# Replacing residues in a minibinder against a YlbF family regulator

The target is a YlbF family regulator from Eubacteriales, possibly a single domain of it.

Target sequence: MDRIIEKNLEALVYAVKNSQEYAEYQRIRELVHADPEKEKAIHEFRRRNFELHMRRDVDLFTETDRLEREFAPLRAEPYVNEYLAAELAVCRMVQHINYRLMEEIEFDLGFE

Starting minibinder: MFSRASTLFIGTLILRAARSSEEAAIRAFERLTEGYSPEEREELKFQMFNRYQRENPEDFEILRRVFIATQ

The predicted pose of the binder on its target:
Amino acid sequence: MDRIIEKNLEALVYAVKNSQEYAEYQRIRELVHADPEKEKAIHEFRRRNFELHMRRDVDLFTETDRLEREFAPLRAEPYVNEYLAAELAVCRMVQHINYRLMEEIEFDLGFE
Amino acid sequence: MFSRASTLFIGTLILRAARSSEEAAIRAFERLTEGYSPEEREELKFQMFNRYQRENPEDFEILRRVFIATQ
């Protein structure tokens, strides 16, 4: 690895770890993690939602609505919506970095 | 099981391949998960799904179709 490339990667990682998005995610994650039943319920909803969307034999519109209504009480609990939003914000930041690298570095990936 | 960054990077590659065709996106997923157990592939799909569901609806639907096609 070129020493200049490594230095800039270290700076980028430092910037990500010191961002507002990362700090908010870590703060909220700690709060959700302190309540294992809440964390388990979020994971269970995500699992059920994923499994529902992988099915071919259901009215996805109707079944998604029913599942979201079942999840609504959990969303009303403290920190749940903030956790989901904070996680998404970090994901968007990392995804933006990935998109910039892929678009700015002209490299054939061989899948297209 | 999979890091968040790794999941998002794989998703980026699949969506980029999908700009050419759905078949290219399927090939990308299969090549990027070569050597994964069936359970590891399903867990990766689960993690990608959760991270992309709130993204652009078009991107999400592309990933969903790829995941179903690679059952």

All structures here are generated by a model, and the binding effects are predicted from them rather than measured.

## Helices 1 and 2 and the target's C-terminal region

Q: In binder helix 1, R16 touches target M102, hydrogen-bonds to its backbone and forms a salt bridge with target E112. Could R16W boost predicted affinity?

A: No, predicted binding stays about level, so the starting design remains the reference, the best design so far. Tryptophan lies against target Y99, M102 and E103, and its broad surface may make up for the lost polar bonds.

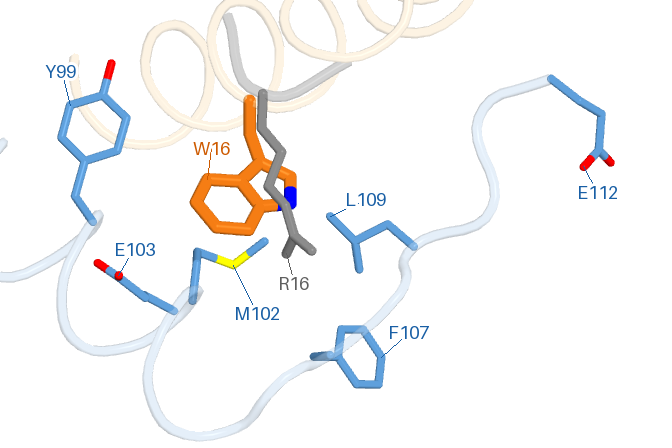
R16W near target Y99, M102, E103 and E112, with the old side chain gray, the new one orange and target residues blue. These views use one predicted model apiece and draw its polar contacts as dashes; the discussion ignores those that don't recur across predictions.

Q: A28, in binder helix 2, rests on target F111. Would you expect A28M to loosen the hold?

A: No, the modelled hold is essentially unchanged. Methionine also reaches target L109, but binder L32 loses touch with F111, so gain and loss may cancel.

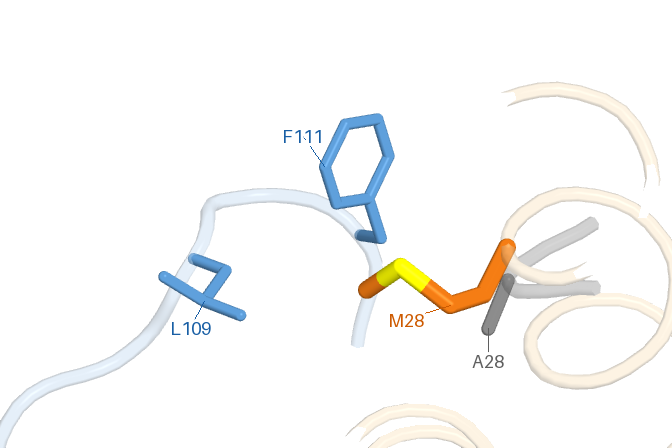
A28M beside target L109 and F111.

## Helix 3 and helix 1 along the target's helices

Q: E42, in binder helix 3, only grazes target F50. Is binding preserved, improved or reduced following E42D?

A: Improved, by prediction, and this design becomes the reference. Aspartate forms a salt bridge with target R47, taking over from binder E43. The shorter side chain may place its charge more favorably.

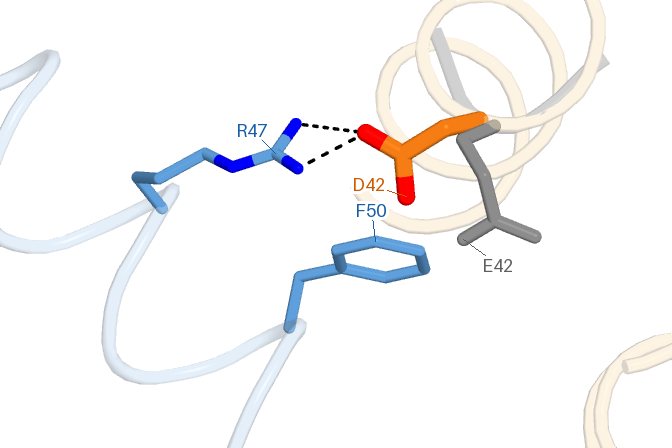
E42D with target R47 and F50.

Q: Binder R4, in helix 1, hydrogen-bonds to target Y25 and forms a salt bridge with E87. Binder F49, in helix 3, sits against target N49, F50, H53 and M54. What is the expected outcome of R4S with F49S?

A: Predicted binding is about unchanged, and neither is kept. S4 makes no lasting contact and S49 only brushes target F50. The contacts do not explain why so much can be lost at so little cost.

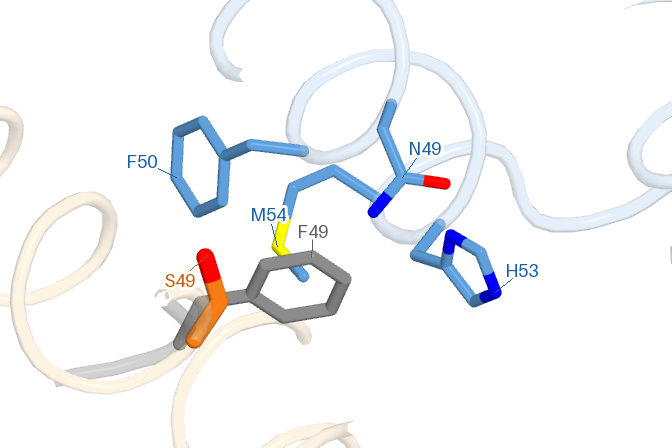
F49S among target N49, F50, H53 and M54.

Q: Binder T12, in helix 1, touches target N98 and M102. Binder R54, in helix 3, touches target L88 and lies near the similarly charged R75. Is a variant with T12D and R54Q worse than the reference?

A: No, they are predicted to be comparable. D12 hydrogen-bonds to N98 and stays against M102, while Q54 keeps L88 without the charge repulsion. These plausible gains bring no net benefit.

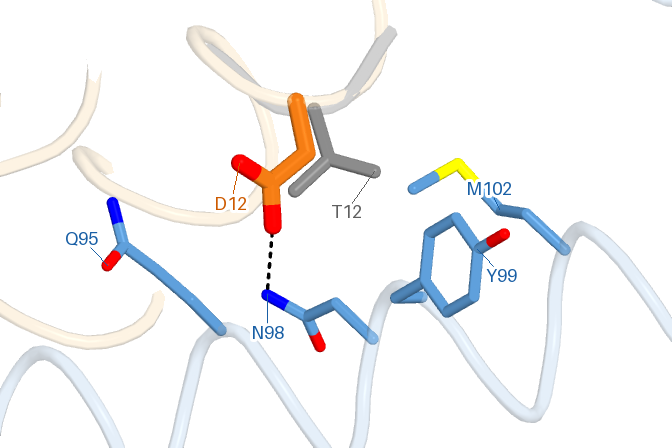
T12D near target N98 and M102.

Q: L15, in binder helix 1, has no lasting contact with the target. Could L15I strengthen modelled binding?

A: No, binding is expected to stay level. Isoleucine does not engage the target either. Binder R4 loses its salt bridge with target E87, again suggesting that this bridge is dispensable.

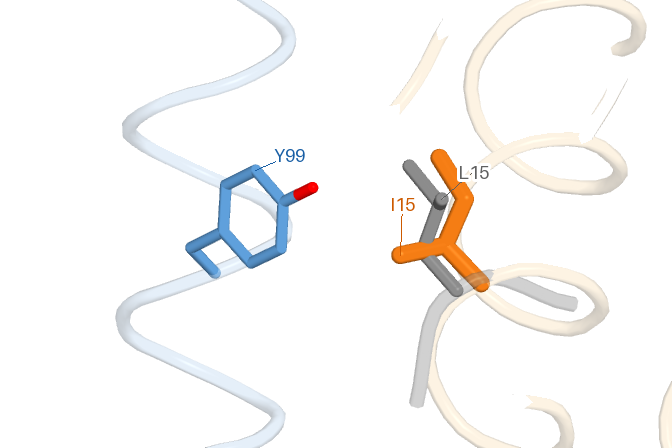
L15I with target Y99.

Q: N50, in binder helix 3, leans on target R46. Would you expect N50T to weaken the grip?

A: No, the computed grip is about the same. Threonine, another small polar residue, keeps the contact and probably does the same job.

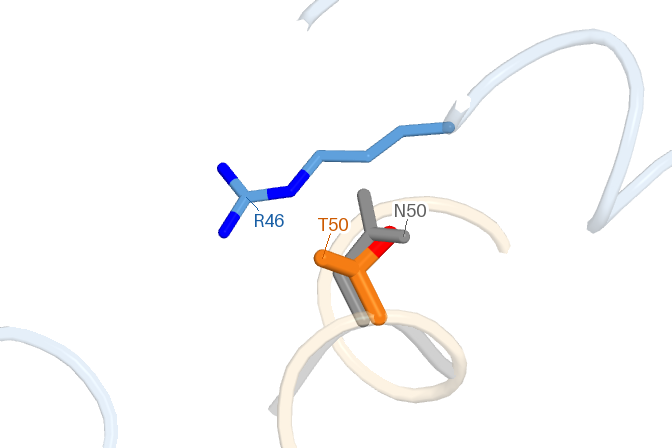
N50T beside target R46.

Q: Binder F46, in helix 3, nestles among target H43, R46, R47 and F50, while binder F67, in helix 4, touches target M54. Is binding preserved, improved or reduced following F46M with F67Q?

A: Reduced, according to the model, so the reference stays. M46 retains R47 and F50 but loses H43 and R46, and Q67 still meets M54. A flat ring may fill the site around position 46 better, though the polar glutamine could also be responsible.

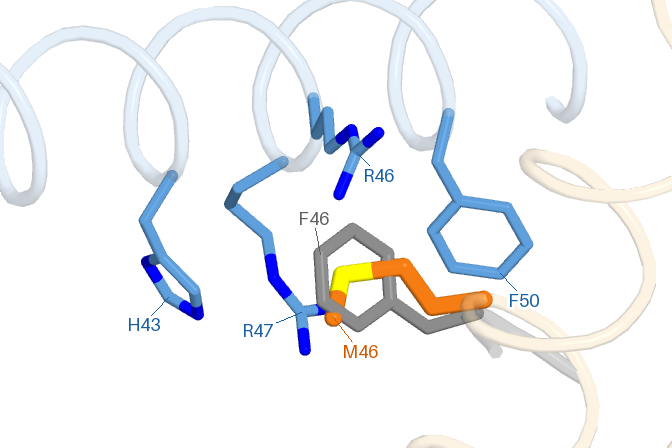
F46M among target H43, R46, R47 and F50.

Q: In the reference, binder R4 still engages target Y25 and E87, and binder T12 touches target N98 and M102. What is the expected outcome of R4I with T12R?

A: Binding is predicted to improve, and both replacements enter the new reference. I4 rests against Y25, and R12 against M102. Elsewhere, binder F9 meets target N98 and binder Y52 hydrogen-bonds to target Q95, while binder R16 loses its close fit against M102. Helix 1 may settle better with a hydrophobic residue beside the tyrosine ring, but neither replacement can be credited alone.

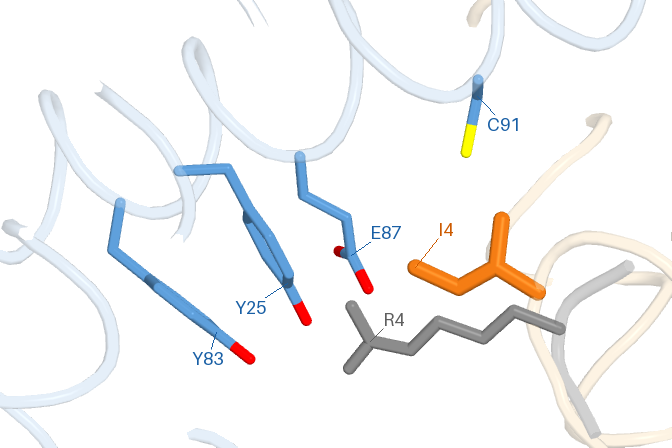
R4I near target Y25 and E87.

Q: Binder R54 still touches target L88, close to the positive R75. Is R54Q by itself worse than the reference?

A: No, the predictions are comparable. Glutamine keeps the L88 contact and removes the like charge, suggesting that the repulsion costs little.

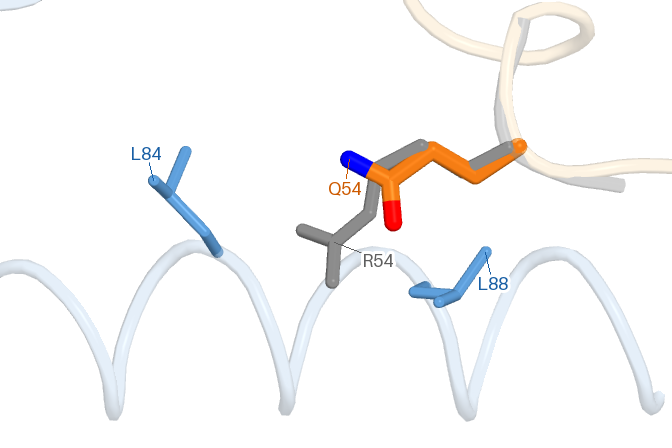
R54Q with target L84 and L88.

Q: A5, in binder helix 1, lightly brushes target V94 and N98. Could A5N raise computed affinity?

A: No, it is predicted to reduce binding and is dropped. Asparagine makes the same faint contacts, and binder R12 even gains a hydrogen bond to target Q95, so the contacts do not explain the decline. One possibility is that asparagine suits a helix less well than alanine.

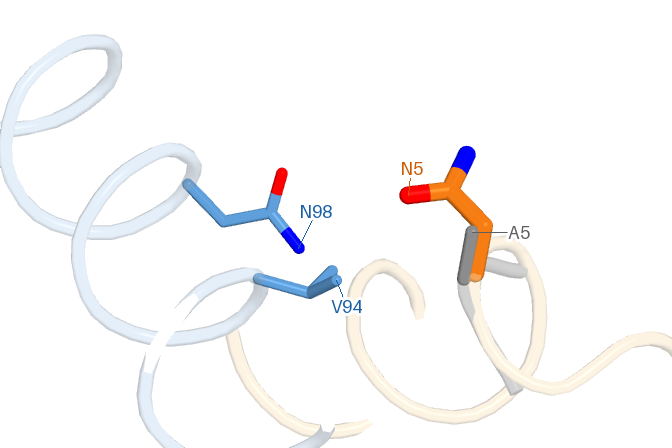
A5N beside target V94 and N98.

Q: E55, in binder helix 3, forms a salt bridge with target R92. Would you expect E55M to loosen the hold?

A: No, it is predicted to tighten it, and this design becomes the reference. Methionine lies along target C91, R92 and Q95, and the backbone of binder R54 gains a hydrogen bond to R92, although binder L8 loses touch with Q95. Covering this surface with a flexible nonpolar chain may be worth more than a salt bridge, which competes with water.

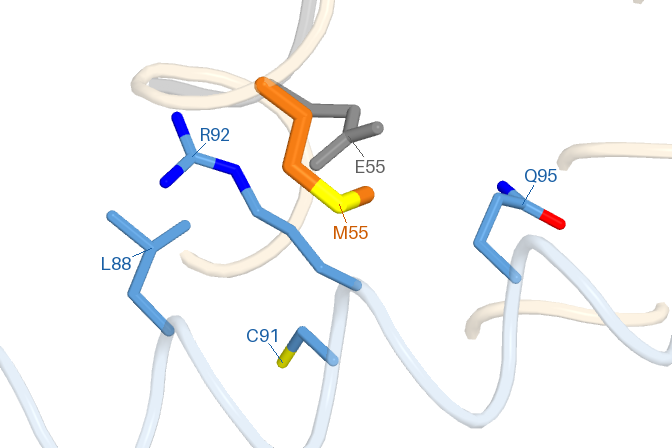
E55M against target C91, R92 and Q95.

## Around the target's C-terminal loop

Q: S20, in binder helix 1, just skims target E112. Is binding preserved, improved or reduced following S20E?

A: Preserved, in the model, and the reference stands. Glutamate makes closer contact with E112 but brings two negative charges together, and these effects may offset each other.

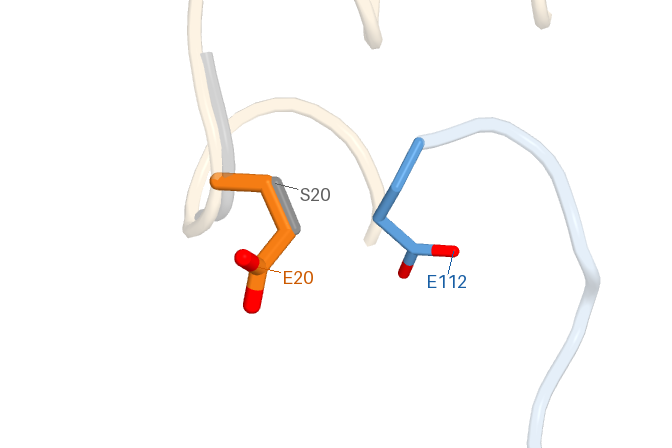
S20E beside target E112.

Q: Binder R27, in helix 2, hydrogen-bonds to the backbone of target F111, and binder A69, in helix 4, grazes target R56. What is the expected outcome of R27K with A69S?

A: Modelled binding is about unchanged. Lysine has no lasting target contact, and serine remains at the fringe of R56. The lost hydrogen bond, so near the end of the target chain, may contribute little.

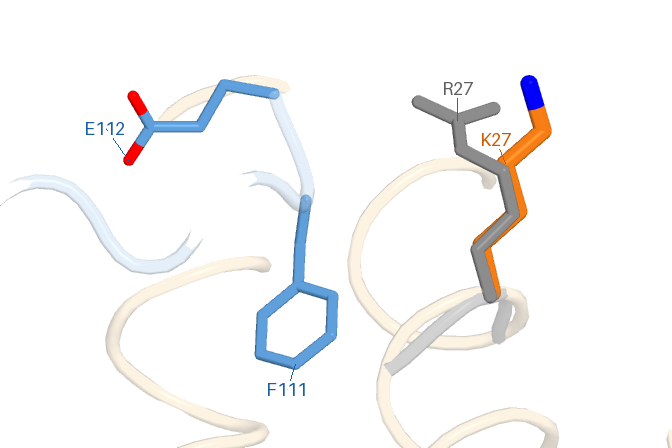
R27K near target F111 and E112.

Q: Binder R16 now hydrogen-bonds to the backbone of target M102 and touches target L109. Is the R16M variant worse than the reference?

A: No, their computed binding is similar. Methionine lies against target M102 and F107, perhaps substituting hydrophobic contact for the hydrogen bond, much as tryptophan does.

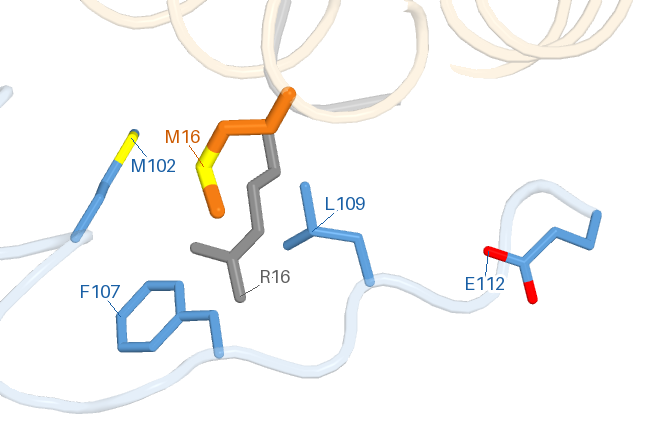
R16M among target M102, F107 and L109.

Q: Starting from that same arginine, with its M102 bond and L109 contact, could R16K boost predicted affinity?

A: No, binding is expected to stay level. Lysine keeps L109 but loses the hydrogen bond. Since tryptophan, methionine and lysine all serve, position 16 seems to accept varied long or bulky side chains.

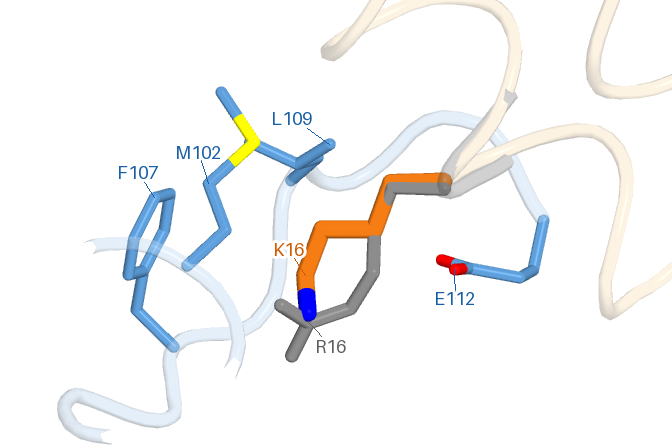
R16K near target M102 and L109.

## Helix 3 beside target L88

Q: With M55 next door, binder R54 touches target L88, sits near R75 and hydrogen-bonds through its backbone to R92. Would you expect R54Q to loosen the hold in this setting?

A: No, the predicted hold is again about the same, and the reference stays. Glutamine keeps the L88 contact and the backbone bond, neither of which needs a charge. Binder R12 gains a hydrogen bond to target Q95, without evident benefit.

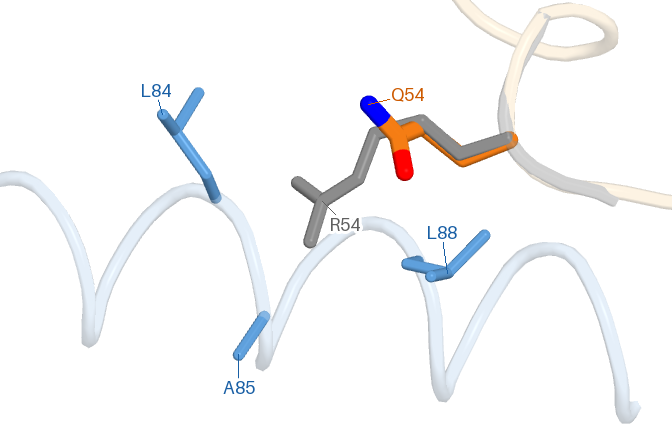
R54Q with target L84, A85 and L88.

## What this target wants from a binder

The best design carries R4I, T12R, E42D and E55M. It is predicted to bind far better than the starting design, and its interface is modelled with confidence.

Its sequence: MFSIASTLFIGRLILRAARSSEEAAIRAFERLTEGYSPEERDELKFQMFNRYQRMNPEDFEILRRVFIATQ

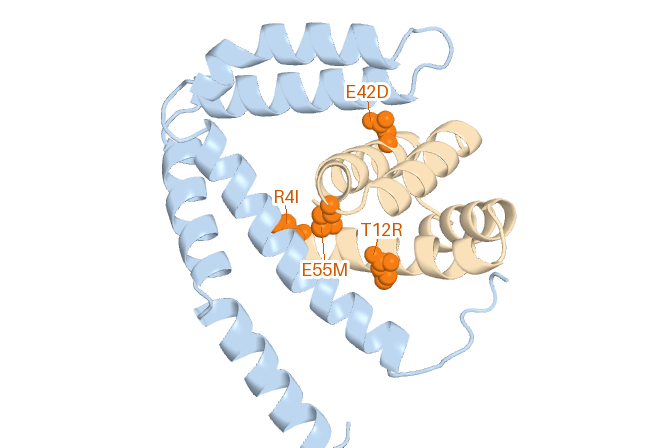
The whole final complex, with the target pale blue, the binder pale orange and side chains that differ from the start as orange spheres.

The predictions favor a short acidic residue at binder position 42, facing target R47, and methionine at 55, covering target C91, R92 and Q95. They also favor isoleucine at 4, against target Y25, together with arginine at 12, against M102.

Around these, binder L8 meets target C91 and V94, binder F9 and L13 meet target M102, and binder helix 2 cradles target F111. These largely hydrophobic contacts appear to carry much of the interface, though most go untested. Binder positions 16, 20, 28, 50 and 54 tolerate the alternatives tried without a predicted gain.

The predictions argue against asparagine in place of binder A5, and against trading away the aromatic rings of binder F46 and F67 together. They give no reason to pursue every charge interaction: removing the repulsion at 54 makes little difference, while giving up the salt bridge at 55 for broader nonpolar contact is favored.